# Editing a nanobody against a NUDIX hydrolase

The target is a NUDIX hydrolase from the Terrabacteria group, possibly a single domain of it: MGTKLQTEESVMAIVIYHHEILYIKELIYGMPKFSLPKGHIEDGETKIECAIRECYEETGIILEPSSYVKSLDSYTIKFTNNKLEEVEKKVYPLLFKIMKKEVPKIKEPRILETNFISIEEFVNQCSYDNVKNIILSLMNDI

The starting nanobody, numbered sequentially along its chain: QVQLVETGGGLVQPGGSLRLSCTASGFTISRFHMTWYRQAPGKQRELVAVIDKSGTWTNYTDSVRGRFTISRDNTKNMVYLQMNSLKPEDTAVYYCNVLGRLSWGQGTQVTVSS

Co-folded model of the target and the binder:
């Protein structure tokens, strides 16, 4: 009897305006978590389409496809879900650079806060080491 | 085959109104957030309006707020743009699309001239 590994794929939107980054703060099991817009890829959806949709749903910001710069290296996280299943989630970070900054809006109850802040402050506040490391690596190329 | 077809464009005088329609075929729009974009000659395509999949949340670019209304009818698989108080600056080809989709239909021409 083998435990089946569940696999998931998500896109993370890295949205940069000059030296600022678009963040979300969301409530996860009663804990506020500070990170970036991210969500599951839907059937028939490209990674760019997913990033634009998730950014809109979580922050109200509509990314134009022309603001897409590049995909960064994917990373994998492992965890045990509520059903006690082993999950392997692959995350695809996509970089967007925007030329004008709109005021983000909270549209979903699980989102506590969304705004633009300096990249340095984001790195200091980010709840996840893997996300923080991606942004630190990106700062050498921005 | 998946298709979005825009209709309802035409020539109208300043201050006039038009209603654009977008008919989807080959898929159902009920699970998608829908948009209208426009492209004036020599300019980049720009967002005009967005409506959530449920139809309860909408937003507009500043230049059309209060004059244009996006709506949807999921049972008819259609999206609409009611355009009131039209100005020459609204002259463009108008496109309907699924939010984030990278491919575009033919659009419908709206021309506002005195």
């Amino acid at each position: 009897m083998g435990t089946k590994l569940q696999t998931e794929e998500s896109v993370m939107a890295i949205v940069i305006y000059h030296h600022e980054i678009l963040y979300i703060k969301e409530l996860i099991y009663g804990m506020p978590k500070f990170s970036l817009p991210k969500g599951h890829i839907e059937d028939g959806e490209t990674k760019i389409e997913c990033a634009i949709r998730e950014c809109y749903e979580e922050t109200g910001i509509i990314l134009e496809p022309s603001s897409y710069v590049k995909s960064l290296d994917s990373y994998t996280i492992k965890f045990t879900n509520n059903k006690l299943e082993e999950v392997e989630k692959k995350v695809y970070p996509l970089l967007f650079k925007i030329m004008k900054k709109e005021v983000p809006k909270i549209k979903e109850p699980r989102i506590l806060e969304t705004n633009f802040i300096s990249i340095e402050e984001f790195v200091n506040q980010c709840s996840y080491d893997n996300v923080k490391n991606i942004i630190l690596s990106l700062m050498n190329d921005i | 085959q998946v298709q979005l077809v825009e209709t309802g464009g035409g020539l109208v005088q300043p201050g006039g109104s038009l209603r654009l329609s977008c008919t989807a075929s080959g898929f159902t729009i009920s699970r998608f957030h829908m948009t209208w974009y426009r492209q004036a000659p020599g300019k980049q395509r720009e967002l005009v309006a967005v409506i959530d999949k449920s139809g309860t949340w909408t937003n507009y670019t500043d230049s059309v707020r209060g004059r244009f209304t996006i709506s949807r009818d999921n049972t008819k698989n259609m999206v609409y743009l009611q355009m009131n108080s039209l100005k020459p600056e609204d002259t463009a080809v108008y496109y309907c699309n699924v939010l984030g989709r990278l491919s575009w239909g033919q659009g419908t021409q709206v021309t506002v001239s005195s």

All structures and binding changes here are computed predictions, not experimental observations.

## p.Asp52Met/p.Leu102Tyr

The binder's Asp52, in CDR2, hydrogen-bonds to and rests against target Tyr56, and forms a salt bridge with target Lys107. Its Leu102, in CDR3, lies against target Ile48 and Pro65.

With p.Asp52Met/p.Leu102Tyr installed, the nanobody is predicted to be a far inferior binder, with no reliable placement on the target. Methionine cannot form the salt bridge and tyrosine adds bulk, so either could be responsible. The starting design remains the current lead.

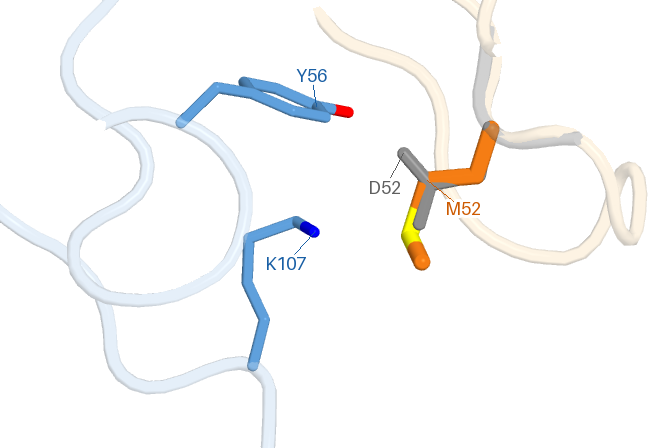
The p.Asp52Met edit overlaid on the earlier pose, with the old side chain gray, the new one orange, and target Tyr56 and Lys107 blue. Dashes in these pictures mark polar contacts in a single prediction; the text goes by what most predictions agree on, which may be fewer bonds.

## p.Arg101Lys/p.Leu102Ile

Let's talk about p.Arg101Lys/p.Leu102Ile, both in CDR3. The binder's Arg101 pairs its positive charge with target Glu49, while Leu102 touches target Ile48 and Pro65.

The pair helps predicted binding and becomes the current lead. Lys101 keeps the salt bridge and also lies against Glu49, while Ile102 retains Pro65 but leaves Ile48. A closer fit around the glutamate may explain the gain, though neither edit is tested alone.

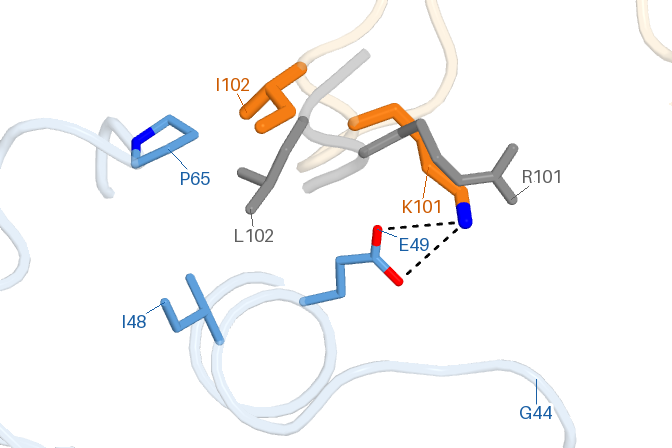
The p.Arg101Lys/p.Leu102Ile edits with target Gly44, Ile48, Glu49 and Pro65.

## p.Val50Ile/p.Asn59Pro

In the binder's CDR2, Val50 sits against target Tyr56 and Ile62, and Asn59 only grazes target Lys105.

Introducing p.Val50Ile/p.Asn59Pro is expected to lower binding sharply, so the lead stands. Ile50 keeps valine's partners and Pro59 brushes Tyr56, but the nanobody shifts. Binder His33 stops packing against target Glu57, and the hydrogen bonds from binder Tyr37 to target Glu64 and binder Asp52 to target Tyr56 disappear. Proline may distort the backbone, although isoleucine could contribute too.

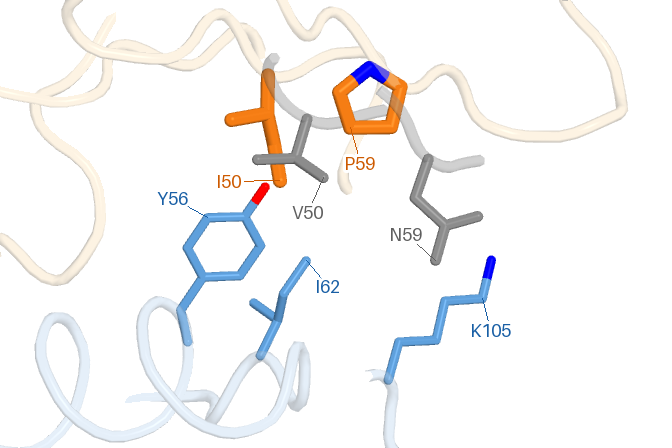
The p.Val50Ile/p.Asn59Pro edits with target Tyr56, Ile62 and Lys105.

## p.Val50Ile/p.Leu99Ser

The binder's Val50 shares target Tyr56 and Ile62 with its CDR3 residue Leu99, which also reaches target Ile52.

With p.Val50Ile/p.Leu99Ser installed, modelled binding is much poorer, and the pair is dropped. No dependable pose emerges. Small, polar serine would probably leave this hydrophobic patch uncovered, but its effect cannot be separated from that of Ile50.

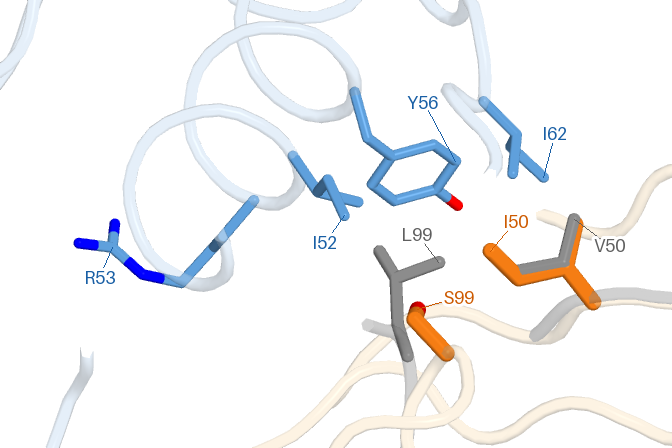
The p.Val50Ile/p.Leu99Ser edits overlaid on the earlier pose, with target Ile52, Arg53, Tyr56 and Ile62.

## p.Leu99Glu

Now consider p.Leu99Glu on its own. The binder's leucine nestles among target Ile52, Tyr56 and Ile62.

The edit badly hurts predicted binding and is not kept. The binder's position becomes uncertain, plausibly because burying a carboxylate against hydrophobic side chains strips away its water and offers little in return.

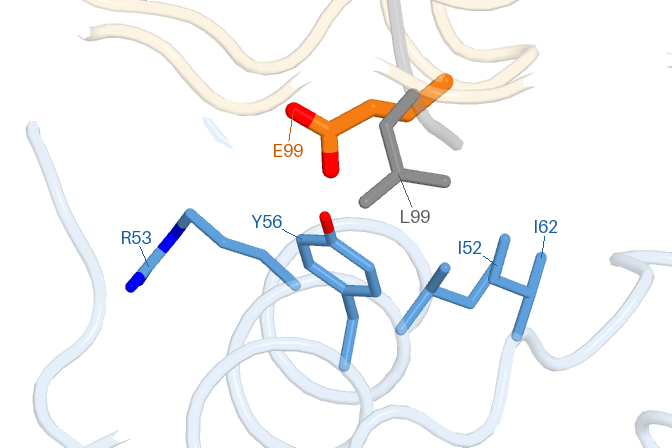
The p.Leu99Glu edit overlaid on the earlier pose, with target Ile52, Arg53, Tyr56 and Ile62.

## p.Asp52Glu/p.Trp57Glu

Both edits fall in CDR2. The binder's Asp52 engages target Tyr56 and Lys107, and Trp57 spreads its rings against target Tyr56, Lys105 and Lys107.

Introducing p.Asp52Glu/p.Trp57Glu lowers predicted binding, leaving the lead unchanged. Binder Glu52 preserves the aspartate's interactions, and binder Glu57 trades tryptophan's packing for a salt bridge to Lys107. Meanwhile, binder Leu99 loses target Ile62. The long, flexible glutamates may fit less well, but the contacts do not settle the cause.

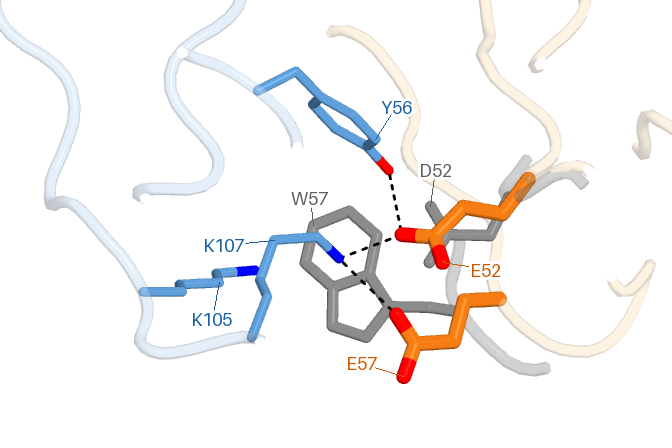
The p.Asp52Glu/p.Trp57Glu edits with target Tyr56, Lys105 and Lys107.

## p.Ile51Met/p.Gly100Asn

The binder's Ile51, in CDR2, makes only glancing contact with target Tyr56. Gly100, in CDR3, skims target Glu49, Ile52 and Pro65.

With p.Ile51Met/p.Gly100Asn installed, the binder is expected to be far weaker, and neither edit is retained. It finds no convincing pose. Glycine may permit a close approach or backbone turn that asparagine disrupts, though methionine could also disturb CDR2.

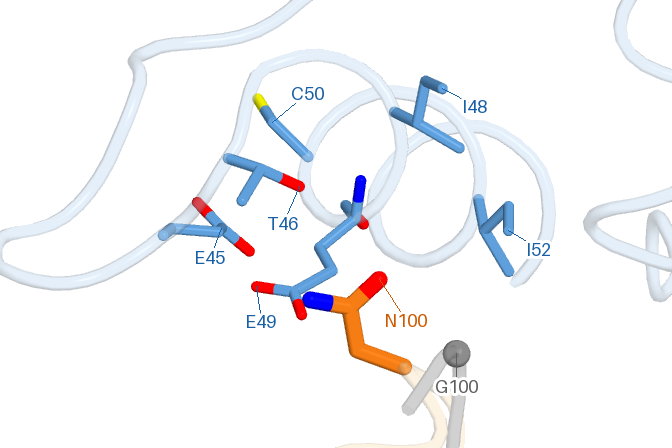
The p.Gly100Asn edit overlaid on the earlier pose, with target Glu45, Thr46, Ile48, Glu49, Cys50 and Ile52.

## p.Leu99His/p.Ile102Val

Let's turn to p.Leu99His/p.Ile102Val in CDR3. The binder's Leu99 covers target Ile52, Tyr56 and Ile62, and Ile102 leans on target Pro65.

The pair greatly harms computed binding, so the lead holds. The complex cannot be placed reliably. Valine merely removes a carbon, making histidine's flat, polar ring the likelier cause, though this variant cannot prove it.

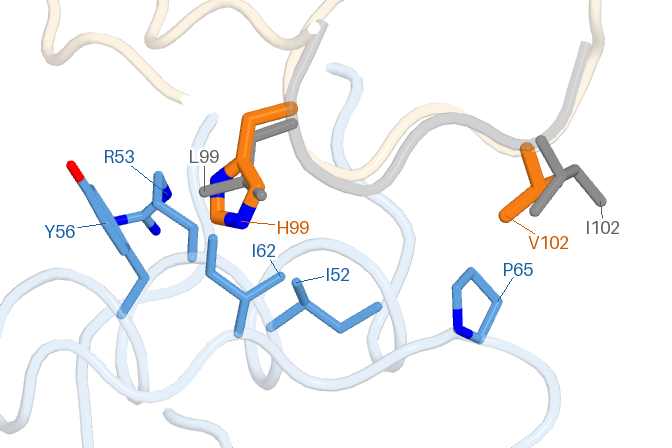
The p.Leu99His/p.Ile102Val edits overlaid on the earlier pose, with target Ile52, Arg53, Tyr56, Ile62 and Pro65.

## p.His33Met/p.Leu99Ile

The binder's His33, in CDR1, touches target Tyr56 and Glu57 and hydrogen-bonds to the glutamate. Leu99 contacts the same tyrosine, along with target Ile52 and Ile62.

Introducing p.His33Met/p.Leu99Ile is predicted to cut binding severely, and the variant is set aside. Its pose is unresolved. Methionine cannot reproduce histidine's hydrogen bond, while isoleucine branches closer to the backbone than leucine. Either difference could matter.

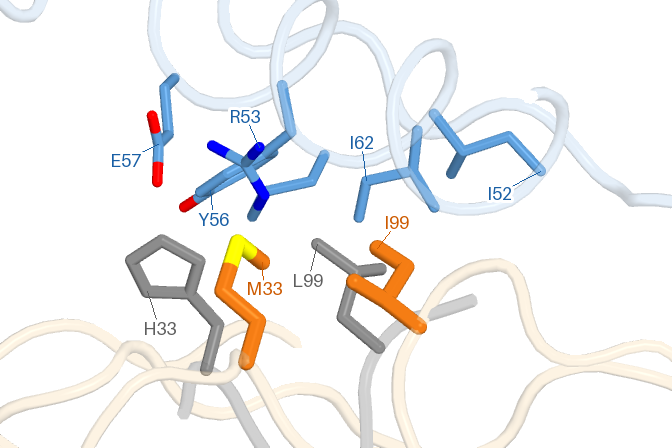
The p.His33Met/p.Leu99Ile edits with target Ile52, Arg53, Tyr56, Glu57 and Ile62.

## p.Gly100Met

The binder's Gly100 has no side chain and lightly touches target Glu49, Ile52 and Pro65.

With p.Gly100Met installed, predicted binding is far worse, so glycine stays. No trustworthy pose is found. Together with the asparagine variant, this suggests that the loop needs glycine's smallness or flexibility. A residue with little contact is not necessarily free to change.

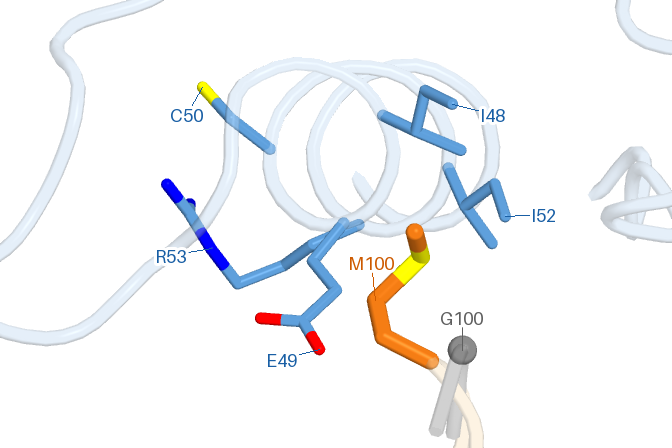
The p.Gly100Met edit overlaid on the earlier pose, with target Ile48, Glu49, Cys50, Ile52 and Arg53.

## p.Trp57Asp

Let's look at p.Trp57Asp. The binder's tryptophan lies against target Tyr56, Lys105 and Lys107.

The edit helps predicted binding and joins Lys101 and Ile102 in the current lead. Asp57 forms salt bridges with both target lysines. Binder Asp52 gives up its hydrogen bond to Tyr56 and its bridge to Lys107, and binder Leu99 loses target Ile62, yet the new charge pairing apparently outweighs this. The earlier glutamate at position 57 bridged only to Lys107 and came with another edit, so charge alone may not suffice.

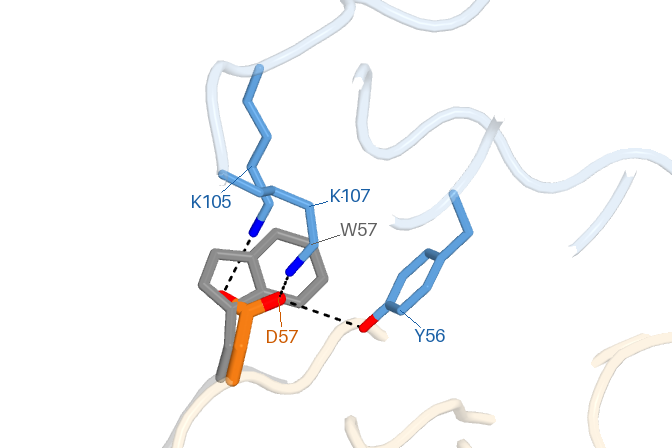
The p.Trp57Asp edit with target Tyr56, Lys105 and Lys107.

## p.Leu99Asn

In the current lead, the binder's Leu99 rests on target Ile52 and Tyr56.

Introducing p.Leu99Asn lowers expected binding steeply, and leucine is retained. The variant has no well-defined pose. Asparagine is close to leucine in size and is uncharged, so polarity itself seems poorly tolerated against this patch.

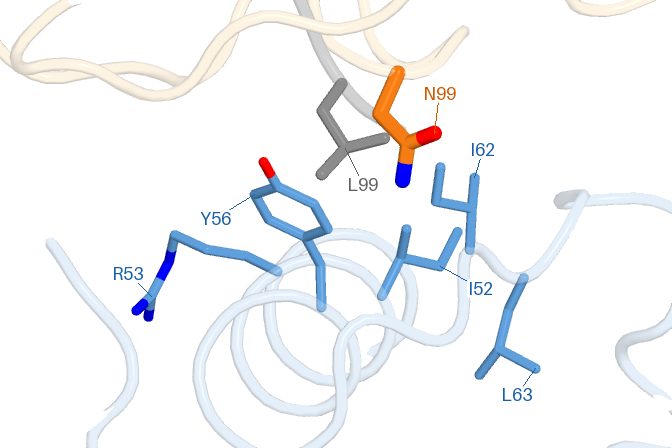
The p.Leu99Asn edit overlaid on the earlier pose, with target Ile52, Arg53, Tyr56, Ile62 and Leu63.

## p.Val50Leu/p.Ile102Thr

The binder's Val50 touches target Tyr56 and Ile62 from CDR2, while Ile102 meets target Pro65 from CDR3.

With p.Val50Leu/p.Ile102Thr installed, the nanobody is predicted to be a superior binder and becomes the current lead. Both new residues keep their predecessors' partners. Binder Asn59 now settles against target Ile62, while binder Asp52 draws away from target Tyr56. Leucine may fill the hydrophobic space better, and threonine offers a methyl group for Pro65 with a hydroxyl that could face water. Neither can be credited separately.

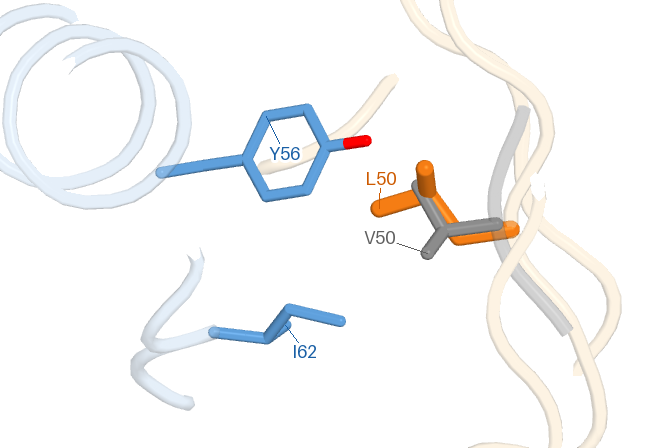
The p.Val50Leu edit with target Tyr56 and Ile62.

## p.Asp52Gln

Consider p.Asp52Gln in CDR2. By this point, the binder's Asp52 only just reaches target Tyr56.

The edit hurts modelled binding and is not adopted. Glutamine makes the same faint contact, so the contacts do not explain the decline. Aspartate's compactness, or its charge near the target's lysines, may still help.

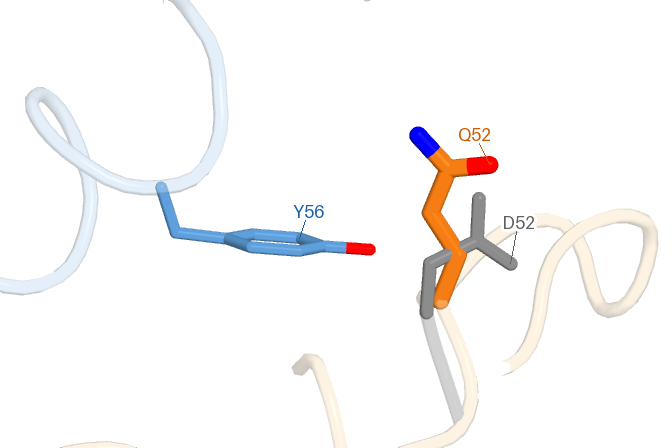
The p.Asp52Gln edit with target Tyr56.

## p.Asp57Tyr/p.Leu99Trp

In the current lead, the binder's Asp57 keeps its salt bridge to target Lys107, and Leu99 sits against target Ile52 and Tyr56.

Introducing p.Asp57Tyr/p.Leu99Trp is predicted to reduce binding drastically, so both edits are discarded. No credible pose remains. Tyrosine removes the charge pair, but position 57 has accommodated an aromatic residue before, which makes crowding by Trp99 the stronger suspect.

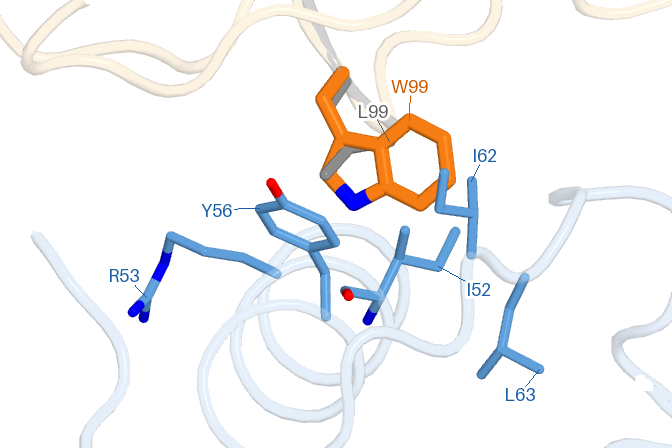
The p.Leu99Trp edit overlaid on the earlier pose, with target Ile52, Arg53, Tyr56, Ile62 and Leu63.

## p.Asp52Gln/p.Leu99Lys

The binder's Asp52 grazes target Tyr56, while Leu99 presses against that tyrosine and target Ile52.

With p.Asp52Gln/p.Leu99Lys installed, expected binding is far poorer, and the lead stands. The binder again lacks a reliable placement. Glutamine alone caused a smaller decline and kept a pose, so lysine's charge on the hydrophobic patch probably accounts for the further loss.

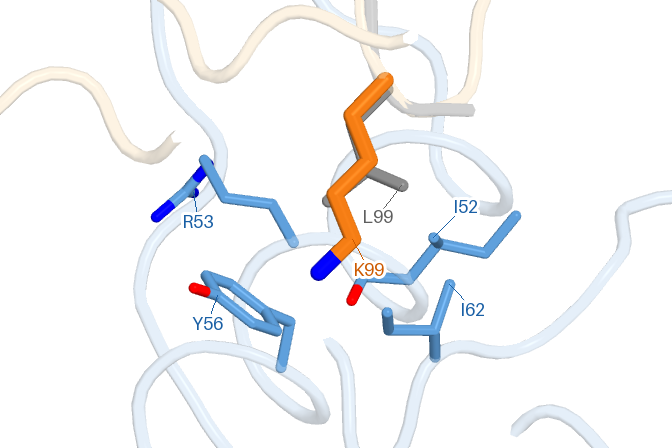
The p.Leu99Lys edit overlaid on the earlier pose, with target Ile52, Arg53, Tyr56 and Ile62.

## What this target wants from a binder

The best design carries p.Val50Leu/p.Trp57Asp/p.Arg101Lys/p.Ile102Thr, with position 102 having passed from leucine through isoleucine. It is predicted to bind far better than the start, with a confidently modelled interface.

Its sequence is: QVQLVETGGGLVQPGGSLRLSCTASGFTISRFHMTWYRQAPGKQRELVALIDKSGTDTNYTDSVRGRFTISRDNTKNMVYLQMNSLKPEDTAVYYCNVLGKTSWGQGTQVTVSS

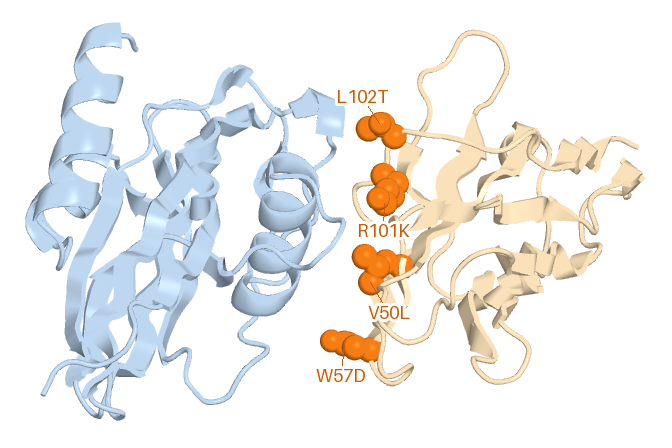
The final complex, with the target pale blue, the binder pale orange, and side chains that differ from the start as orange spheres.

The predictions favor medium-sized aliphatic side chains over the target's hydrophobic patch. Binder Leu99 covers Ile52 and Tyr56, Leu50 covers Tyr56 and Ile62, and framework Leu47 joins Asn59 against Ile62. Position 99 looks especially demanding: every variant replacing it fares far worse, although only glutamate and asparagine are tested alone.

Around this patch, the predictions favor matched charges and hydrogen bonds: binder Asp57 with target Lys107, and binder Lys101 with target Glu49. Binder His33 hydrogen-bonds to target Glu57, and framework Tyr37, never edited, does so to target Glu64. A compact residue such as threonine at binder position 102 suits target Pro65.

The predictions argue against polar or charged residues at binder position 99, replacing Gly100, and exchanging Asp52 for glutamine. Proline at 59, isoleucine at 50, methionine at 33 and large aromatics at 99 or 102 also deserve caution, though each appears only alongside another edit.